Tuning a nanobody against bacterial ribosomal protein uL22

Target, large ribosomal subunit protein uL22: MIVVKNNSVSKSARKVRQVSDLIRRKKVEEALRILRFNDKKEISIMLTKLLNSGLQIASDSEKYDLDNLIVETIEVNEGPTLKRIQPRAQGRAFRIRKRTSYVTVALKEA

Starting nanobody: DVQLVESGGGLVQPGGSLRLSCAASESLVRRHAMAWYRQGPGEQRELVAVILTRGYPLYADSVKGRFTISRDNAKNMVYLLMSNLRPEDTAVYYCNRVRRGPWGQGTQVTVSS

Predicted starting complex, target first:
């Protein structure tokens, strides 16, 4: 089983789950096709990079049938909410809350 | 009964292009993800590119944007189109399935002015 993580996702867990639910339990090549044509581009690109990392690990190990890897689990947990100050004209600053997510993907040979 | 024959290597100038070919048995190419590997002088064999059975490619970072892997299942062939070649691409190139298999003799690529 191959586990890959991205703990720096600048999207809320709810938004990430909208896309990750489409690819859970799919063969990895099918999941990549789904992500390629998905309209949530930022999340799809992030998940594509994560799946590519998992495929690279599987390929380098030479132990897996890459055509039979499946997205066994995707866990999307809330990360820290980042509080940032955004400068504005006239010296006024705004406080911005930015939700983040921790994404963990497990790949398994079916 | 399983044979891998790499071809298409040669001497090329920096910035040039080559197309490598891999002829393999029908059962090997159609049923498995296929890959190109390379081994430079005194170096370990390294993965260059993978192509999954439905045609999804993966590339090592050092060759992204310059190399293109493809497959022709009707001819039992896997190809590697190499563009914008650099001296560090000099190596013996091997084709194989990703999961394991016997190695062929490889094909030499030399990039030098």
């Amino acid at each position: 089983m191959i586990v890959v993580k991205n703990n720096s996702v600048s999207k809320s867990a709810r938004k990430v789950r909208q896309v990750s639910d489409l690819i859970r339990r799919k063969k990895v090549e099918e999941a990549l096709r789904i992500l390629r044509f998905n309209d949530k581009k930022e999340i799809s690109i992030m998940l594509t990079k994560l799946l590519n990392s998992g495929l690279q690990i599987a390929s380098d190990s030479e132990k897996y049938d890459l055509d039979n890897l499946i997205v066994e689990t995707i866990e999307v947990n809330e990360g820290p909410t980042l509080k940032r100050i955004q400068p504005r004209a006239q010296g006024r600053a705004f406080r911005i809350r930015k939700r983040t997510s921790y994404v963990t993907v497990a790949l398994k040979e079916a | 009964d399983v044979q891998l024959v790499e071809s298409g290597g040669g001497l090329v100038q920096p910035g040039g292009s080559l197309r490598l070919s891999c002829a393999a048995s029908e059962s090997l190419v159609r049923r498995h993800a296929m890959a190109w590997y390379r081994q430079g002088p005194g170096e370990q064999r390294e993965l260059v590119a993978v192509i999954l059975t439905r045609g999804y490619p993966l590339y090592a970072d050092s060759v992204k944007g310059r190399f293109t892997i493809s497959r022709d299942n009707a001819k039992n062939m896997v190809y590697l189109l190499m563009s914008n070649l650099r001296p560090e691409d000099t190596a013996v190139y091997y084709c194989n399935r990703v999961r394991r298999g016997p190695w062929g003799q490889g094909t030499q690529v030399t990039v030098s002015s």

The site combines helical target residues, including E29, L32, N52, L55 and S59, with a loop carrying K63, Y64, L66 and D67, and a strand residue, E109. It offers a few leucines among polar and often acidic side chains. The binder starts with CDR1 beside target D67, CDR2 spanning helices and loop, and CDR3 mainly along the loop. Numbering is sequential along each chain, with no antibody scheme. All structures and binding outcomes here are computed rather than measured. Each round modifies the best design so far, the incumbent.

1. The first change is H32Y in CDR1, where the histidine only grazes target D67. The call is that predicted binding is flat, so the starting design stays. The tyrosine brushes target D65 and D67, and binder R100 picks up a salt bridge to target E62. Position 32 probably sits too near the edge for a larger ring to matter.

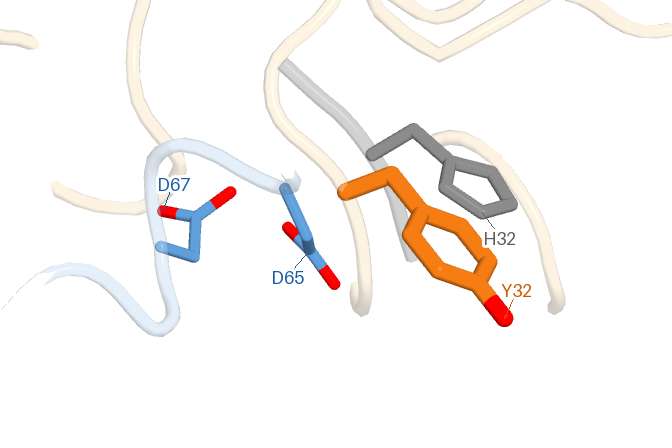
H32Y beside target D65 and D67, with the old side chain gray, the new one orange and target residues blue. In every panel, a dashed line is a polar contact in that particular model; the text counts only contacts that most of the models share.

2. This round combines H32Y, A33S, R54G and G101S. In CDR1, H32 skims target D67 and A33 makes a backbone hydrogen bond to it. R54 in CDR2 lies against target E29, bonds to it through the backbone and pairs with target E30, while G101 in CDR3 has no lasting contact. In models of the complex, the variant binds more favorably and becomes the incumbent. S33 adds a side-chain hydrogen bond to D67, G54 keeps only the backbone bond, and the other two positions gain nothing. A small hydroxyl suits a carboxylate, but the credit cannot be assigned to one change.

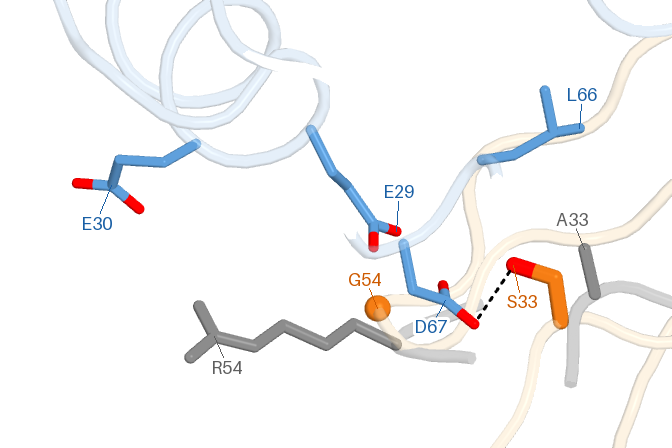
R54G and A33S with target E29, E30, L66 and D67.

3. Next come L58W in CDR2 and R99Q in CDR3. L58 rests on target L55. R99 runs along target K63, Y64 and D65, bonding to the K63 backbone and forming a salt bridge with E109. Computed against the incumbent, the pair is negative for binding and is dropped. W58 contacts target N52 and Q56 instead of L55, and Q99 just leans on target E62. Losing either the leucine pairing or the charge pairing could explain it.

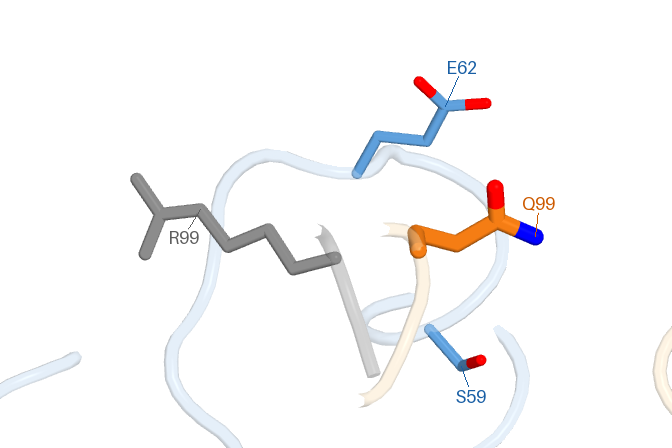
R99Q with target S59 and E62, the old binder laid onto the new pose.

4. Y32H restores the histidine and T53S trims a methyl group in CDR2. Y32 lightly touches target D67, and T53 hydrogen-bonds to it. The predicted consequence is that binding improves, and both changes carry forward. H32 stays marginal, while S53 holds D67 through both backbone and side chain. Serine may let the loop settle closer, a plausible reading given round 1, though T53S is not tested alone.

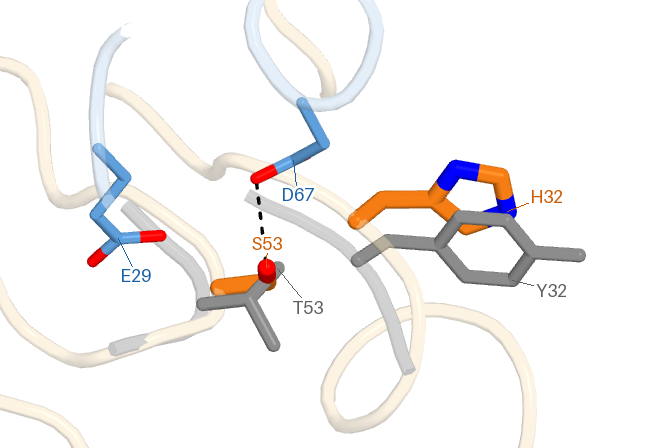
T53S and Y32H with target E29 and D67.

5. The changes are R31M, L52M, Y56R and R99G. R31 in CDR1 grazes target D67. In CDR2, L52 sits against target E29 and L66, while Y56 covers target E29, L32 and N52, hydrogen-bonding to E29 and N52. R99 contacts target Y64, D65 and E109. The mutant's modelled binding is greatly diminished, so it is discarded. M31 stays peripheral and M52 adds target L55, but G99 loses the salt bridge. R56 keeps only L32 and approaches target R36, so charge repulsion may compound the lost contacts.

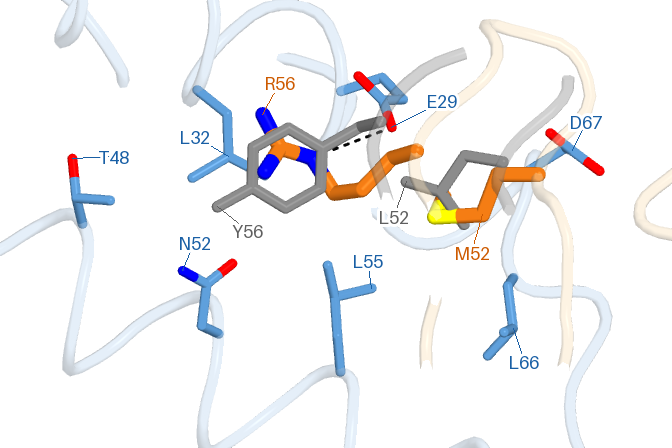
Y56R and L52M with target residues including E29, L32, N52, L55 and L66.

6. This round makes S53A, G54A, L58I and V98I. S53 bonds to target D67 and G54 to target E29, while L58 meets target N52 and L55, and V98 in CDR3 meets target L66. Together the changes sharply weaken predicted binding, and none is kept. Both isoleucines still find packing partners and A54 retains E29, but A53 trades both D67 bonds for a backbone bond to E29. The missing hydroxyl is a reasonable suspect among the four changes.

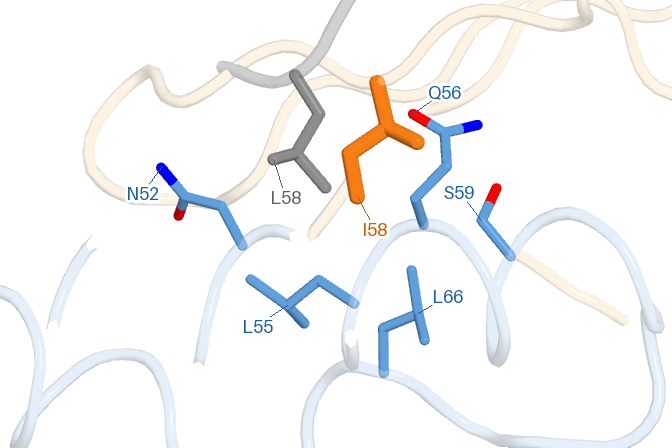
L58I with target N52, L55, Q56, S59 and L66.

7. L52Y, Y56R, L58G and V98L replace side chains that together cover target E29, L32, N52, L55 and L66. Here the call is that predicted binding is far down, and the incumbent stands. The variant cannot be placed reliably on the target, so there are no new contacts to interpret. Reshaping so much of the binder's hydrophobic surface probably spoils the fit.

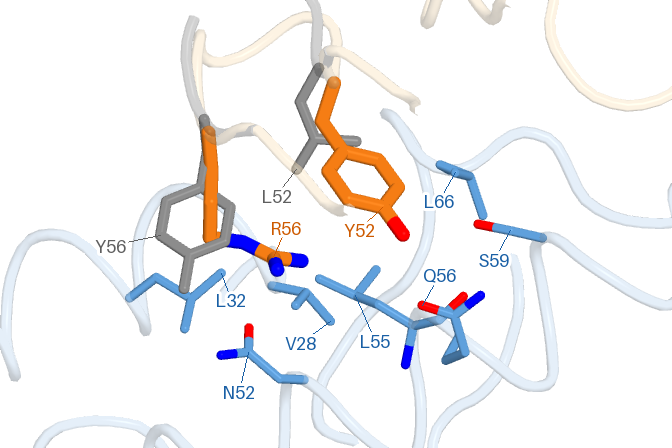
Y56R and L52Y laid onto the earlier design's pose, near target residues including L32, N52, L55 and L66.

8. R30S in CDR1 is paired with L58T. R30 has no persistent partner, whereas L58 lies against target N52 and L55. In the modelled complex, this variant binds less favorably than the incumbent and is set aside. S30 also makes no steady contact, and T58 keeps L55 but loses N52. A shorter, more polar side chain may cover the helix less well, although an effect of R30S cannot be excluded.

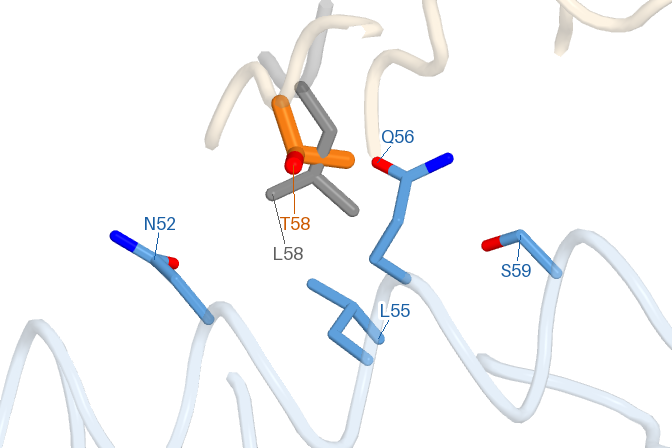
L58T with target N52, L55, Q56 and S59.

9. G54S and L58I alter the glycine whose backbone bonds to target E29 and the leucine on target N52 and L55. The computed outcome is strongly negative for binding, and neither change stays. I58 retains only L55, and binder positions 54, 55 and 56 all lose their backbone bonds to E29. Glycine allows backbone shapes that other residues resist, so serine may distort this turn, though isoleucine could share the blame.

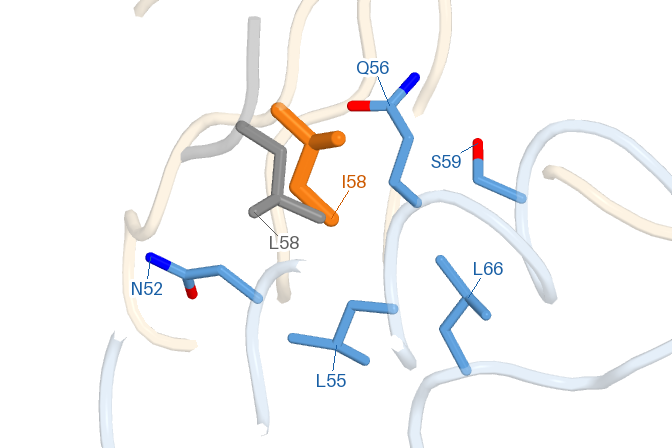
L58I among target N52, L55, Q56, S59 and L66.

10. P57T changes a CDR2 proline that has no stable contact with the target. Binding is predicted to improve, making this the new incumbent. T57 has no steady partner either, and the gains lie elsewhere. Binder framework residue Y37 bonds to the backbone of target S59 and rests on target E62, and binder R100 forms a backbone-to-backbone bond with E62. Binder Y56 loses its packing against target N52. Removing proline's constraint may let the nanobody seat itself differently.

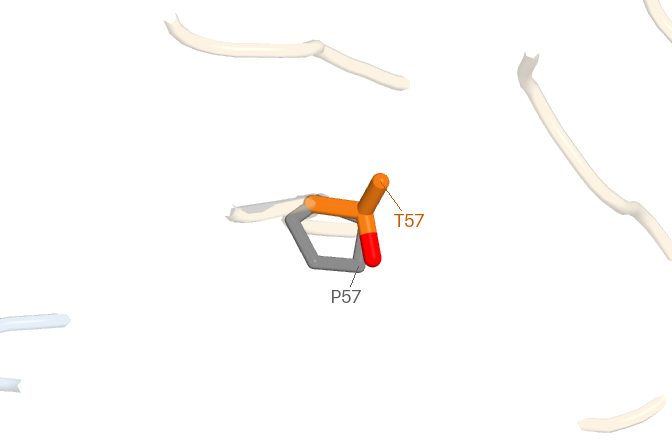
P57T, with no target residue close enough to be drawn.

11. Now H32Y, Y56W, L58W and R99N go in together. H32 skims target D67, Y56 engages target E29, L32, N52 and L55, L58 covers target N52, L55 and Q56, and R99 pairs with target E109. Expected binding is greatly diminished in this mutant, which is dropped. No dependable binding arrangement emerges. Two tryptophans may crowd the helical surface, and asparagine cannot supply a salt bridge.

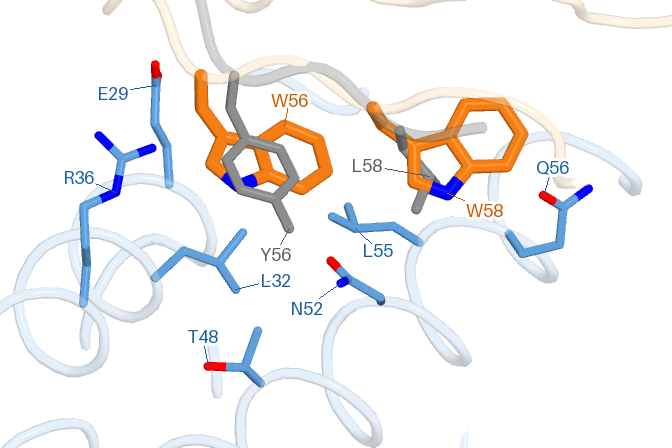
Y56W and L58W with target residues including E29, L32, N52, L55 and Q56.

12. The set here is S53G, Y56S, L58R and R99M. The old residues supply two bonds to target D67, much of the packing around target L55, and the salt bridge to target E109. These changes severely weaken modelled binding and are not kept. The prediction settles on no trustworthy placement, perhaps because polar anchors and hydrophobic cover disappear at once.

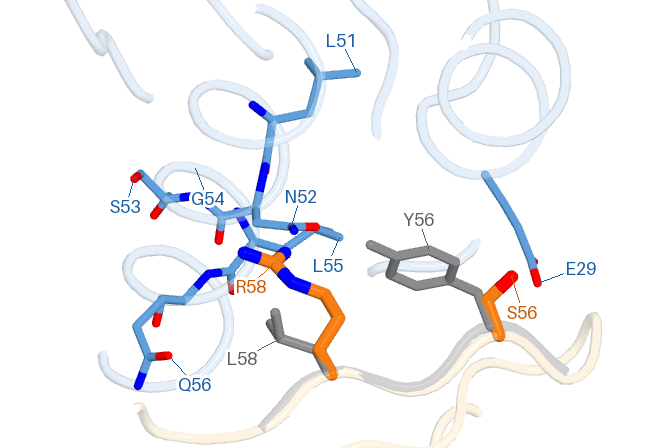
Y56S and L58R laid onto the earlier design's pose, near target residues including E29, N52, L55 and Q56.

13. L58T is tried alone, replacing the leucine that spans target N52, L55 and Q56. The call is a large fall in predicted binding, so leucine stays. T58 leaves L55 and only brushes the other two, and binder R100 loses its bond to target E62. Binder L47 gains contact with Q56 without making up the difference. This isolates position 58 and suggests that leucine's reach and nonpolar tip matter.

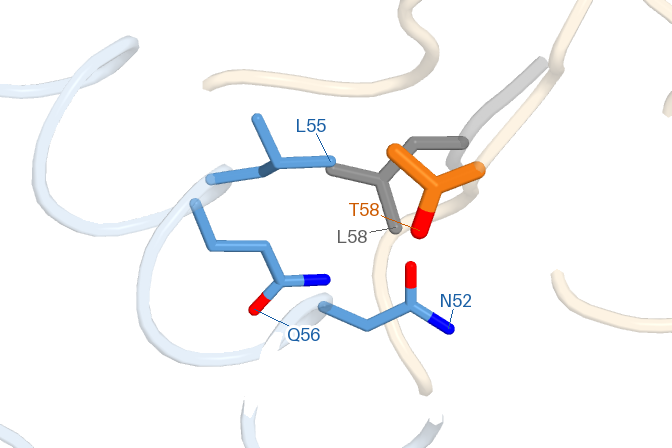
L58T with target N52, L55 and Q56.

14. H32Y is applied to the present incumbent, whose histidine still just reaches target D67. In the modelled complex, the variant binds about as favorably as the incumbent, which is retained. Y32 makes the same faint contact. Binder L47 and R99 gain contacts with target D60 and K63 respectively, while R100 loses its bond to target E62. These shifts may simply cancel.

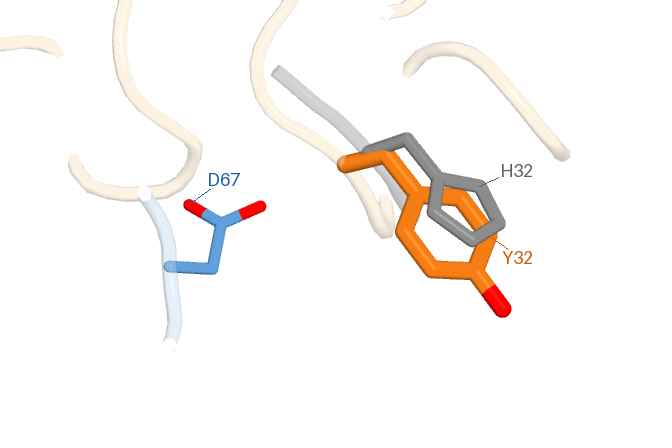
H32Y beside target D67.

15. L52W enlarges the CDR2 leucine lying against target E29 and L66. Computed against the incumbent, it is strongly negative for binding and is rejected. The tryptophan keeps both partners and adds target L55 and D67. However, binder S53 loses its backbone bond to D67, and Y37 loses target S59 and E62. The bulky ring probably gains its own contacts by displacing others.

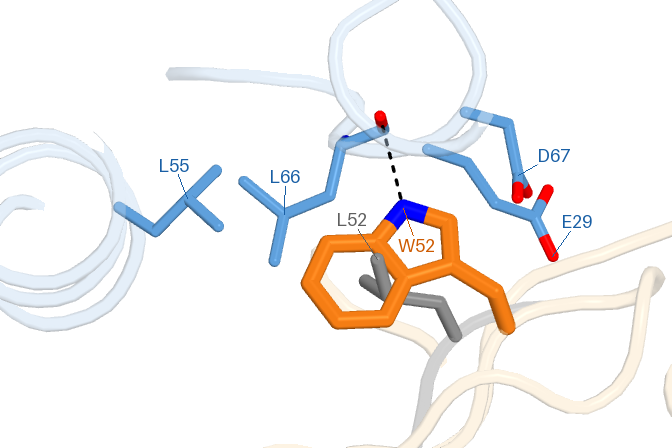
L52W with target E29, L55, L66 and D67.

16. H32Y and L58T are combined, with the histidine grazing target D67 and the leucine covering target N52, L55 and Q56. The predicted consequence is that binding worsens greatly, and the incumbent stays. Y32 remains marginal, T58 only skims N52 and Q56, and binder Y37 and R100 lose their contacts with target E62. Rounds 13 and 14 point to L58T as the cause.

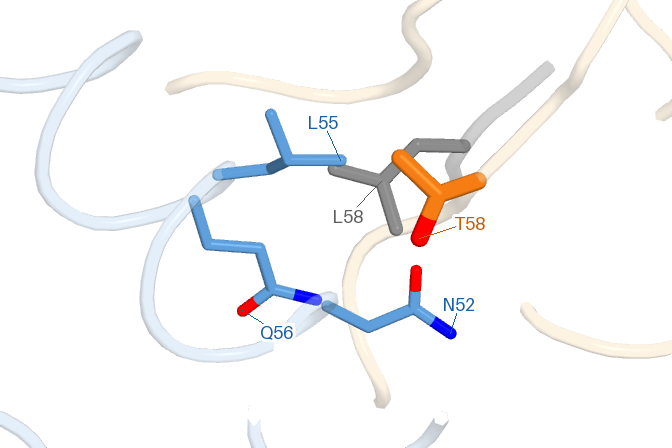
L58T beside target N52, L55 and Q56.

17. S53F replaces the serine that bonds twice to target D67. The mutant's computed binding is greatly diminished, so serine is retained. F53 makes only a backbone bond to target E29, and binder Y37 and R100 lose their hold around target S59 and E62. Alanine makes the same switch in round 6, which suggests that the lost hydroxyl matters as well as the added bulk.

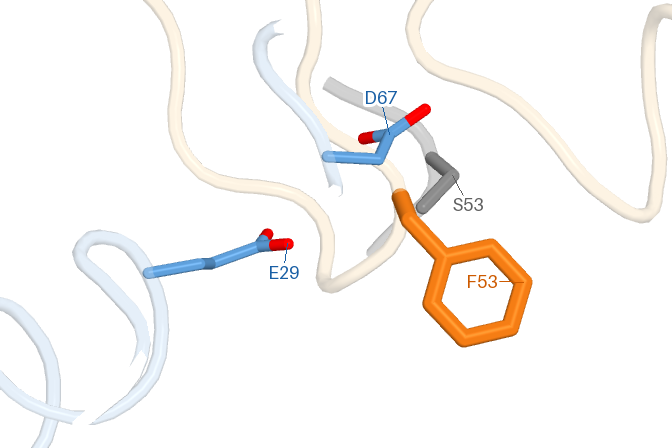
S53F with target E29 and D67.

The best design overall comes from round 10 and carries A33S, T53S, R54G, P57T and G101S. It is predicted to bind far better than the start, with moderate confidence in the modelled interface.

Final nanobody: DVQLVESGGGLVQPGGSLRLSCAASESLVRRHSMAWYRQGPGEQRELVAVILSGGYTLYADSVKGRFTISRDNAKNMVYLLMSNLRPEDTAVYYCNRVRRSPWGQGTQVTVSS

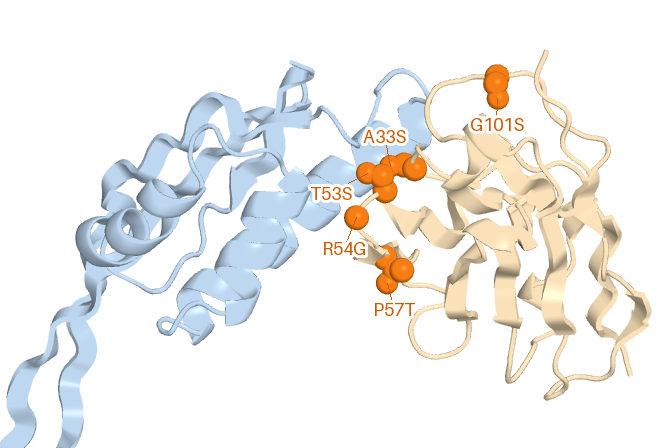
The final complex, with the target pale blue, the binder pale orange and side chains that differ from the start as orange spheres.

For this target, the predictions favor small hydrogen-bonding groups around the acidic residues D67 and E29. Serines at binder positions 33 and 53 hold D67, while the backbone of binder G54, G55 and Y56 holds E29. Glycine looks safest at 54, although its alternatives appear only alongside other changes.

Over the target's leucines, the models favor leucine at binder positions 52 and 58, supported by Y56 and V98. Binder R99 supplies a positive charge for target E109, and binder Y37, R45, R100 and W103 gather around target E62. Every variant replacing Y56, V98 or R99 fares worse, but none isolates them. At binder position 57, threonine is preferred to proline despite making no steady contact, and position 32 accepts histidine or tyrosine.

The clearest things to avoid, according to the predictions, are tryptophan at binder position 52, a nonpolar side chain at 53 and a short polar one at 58.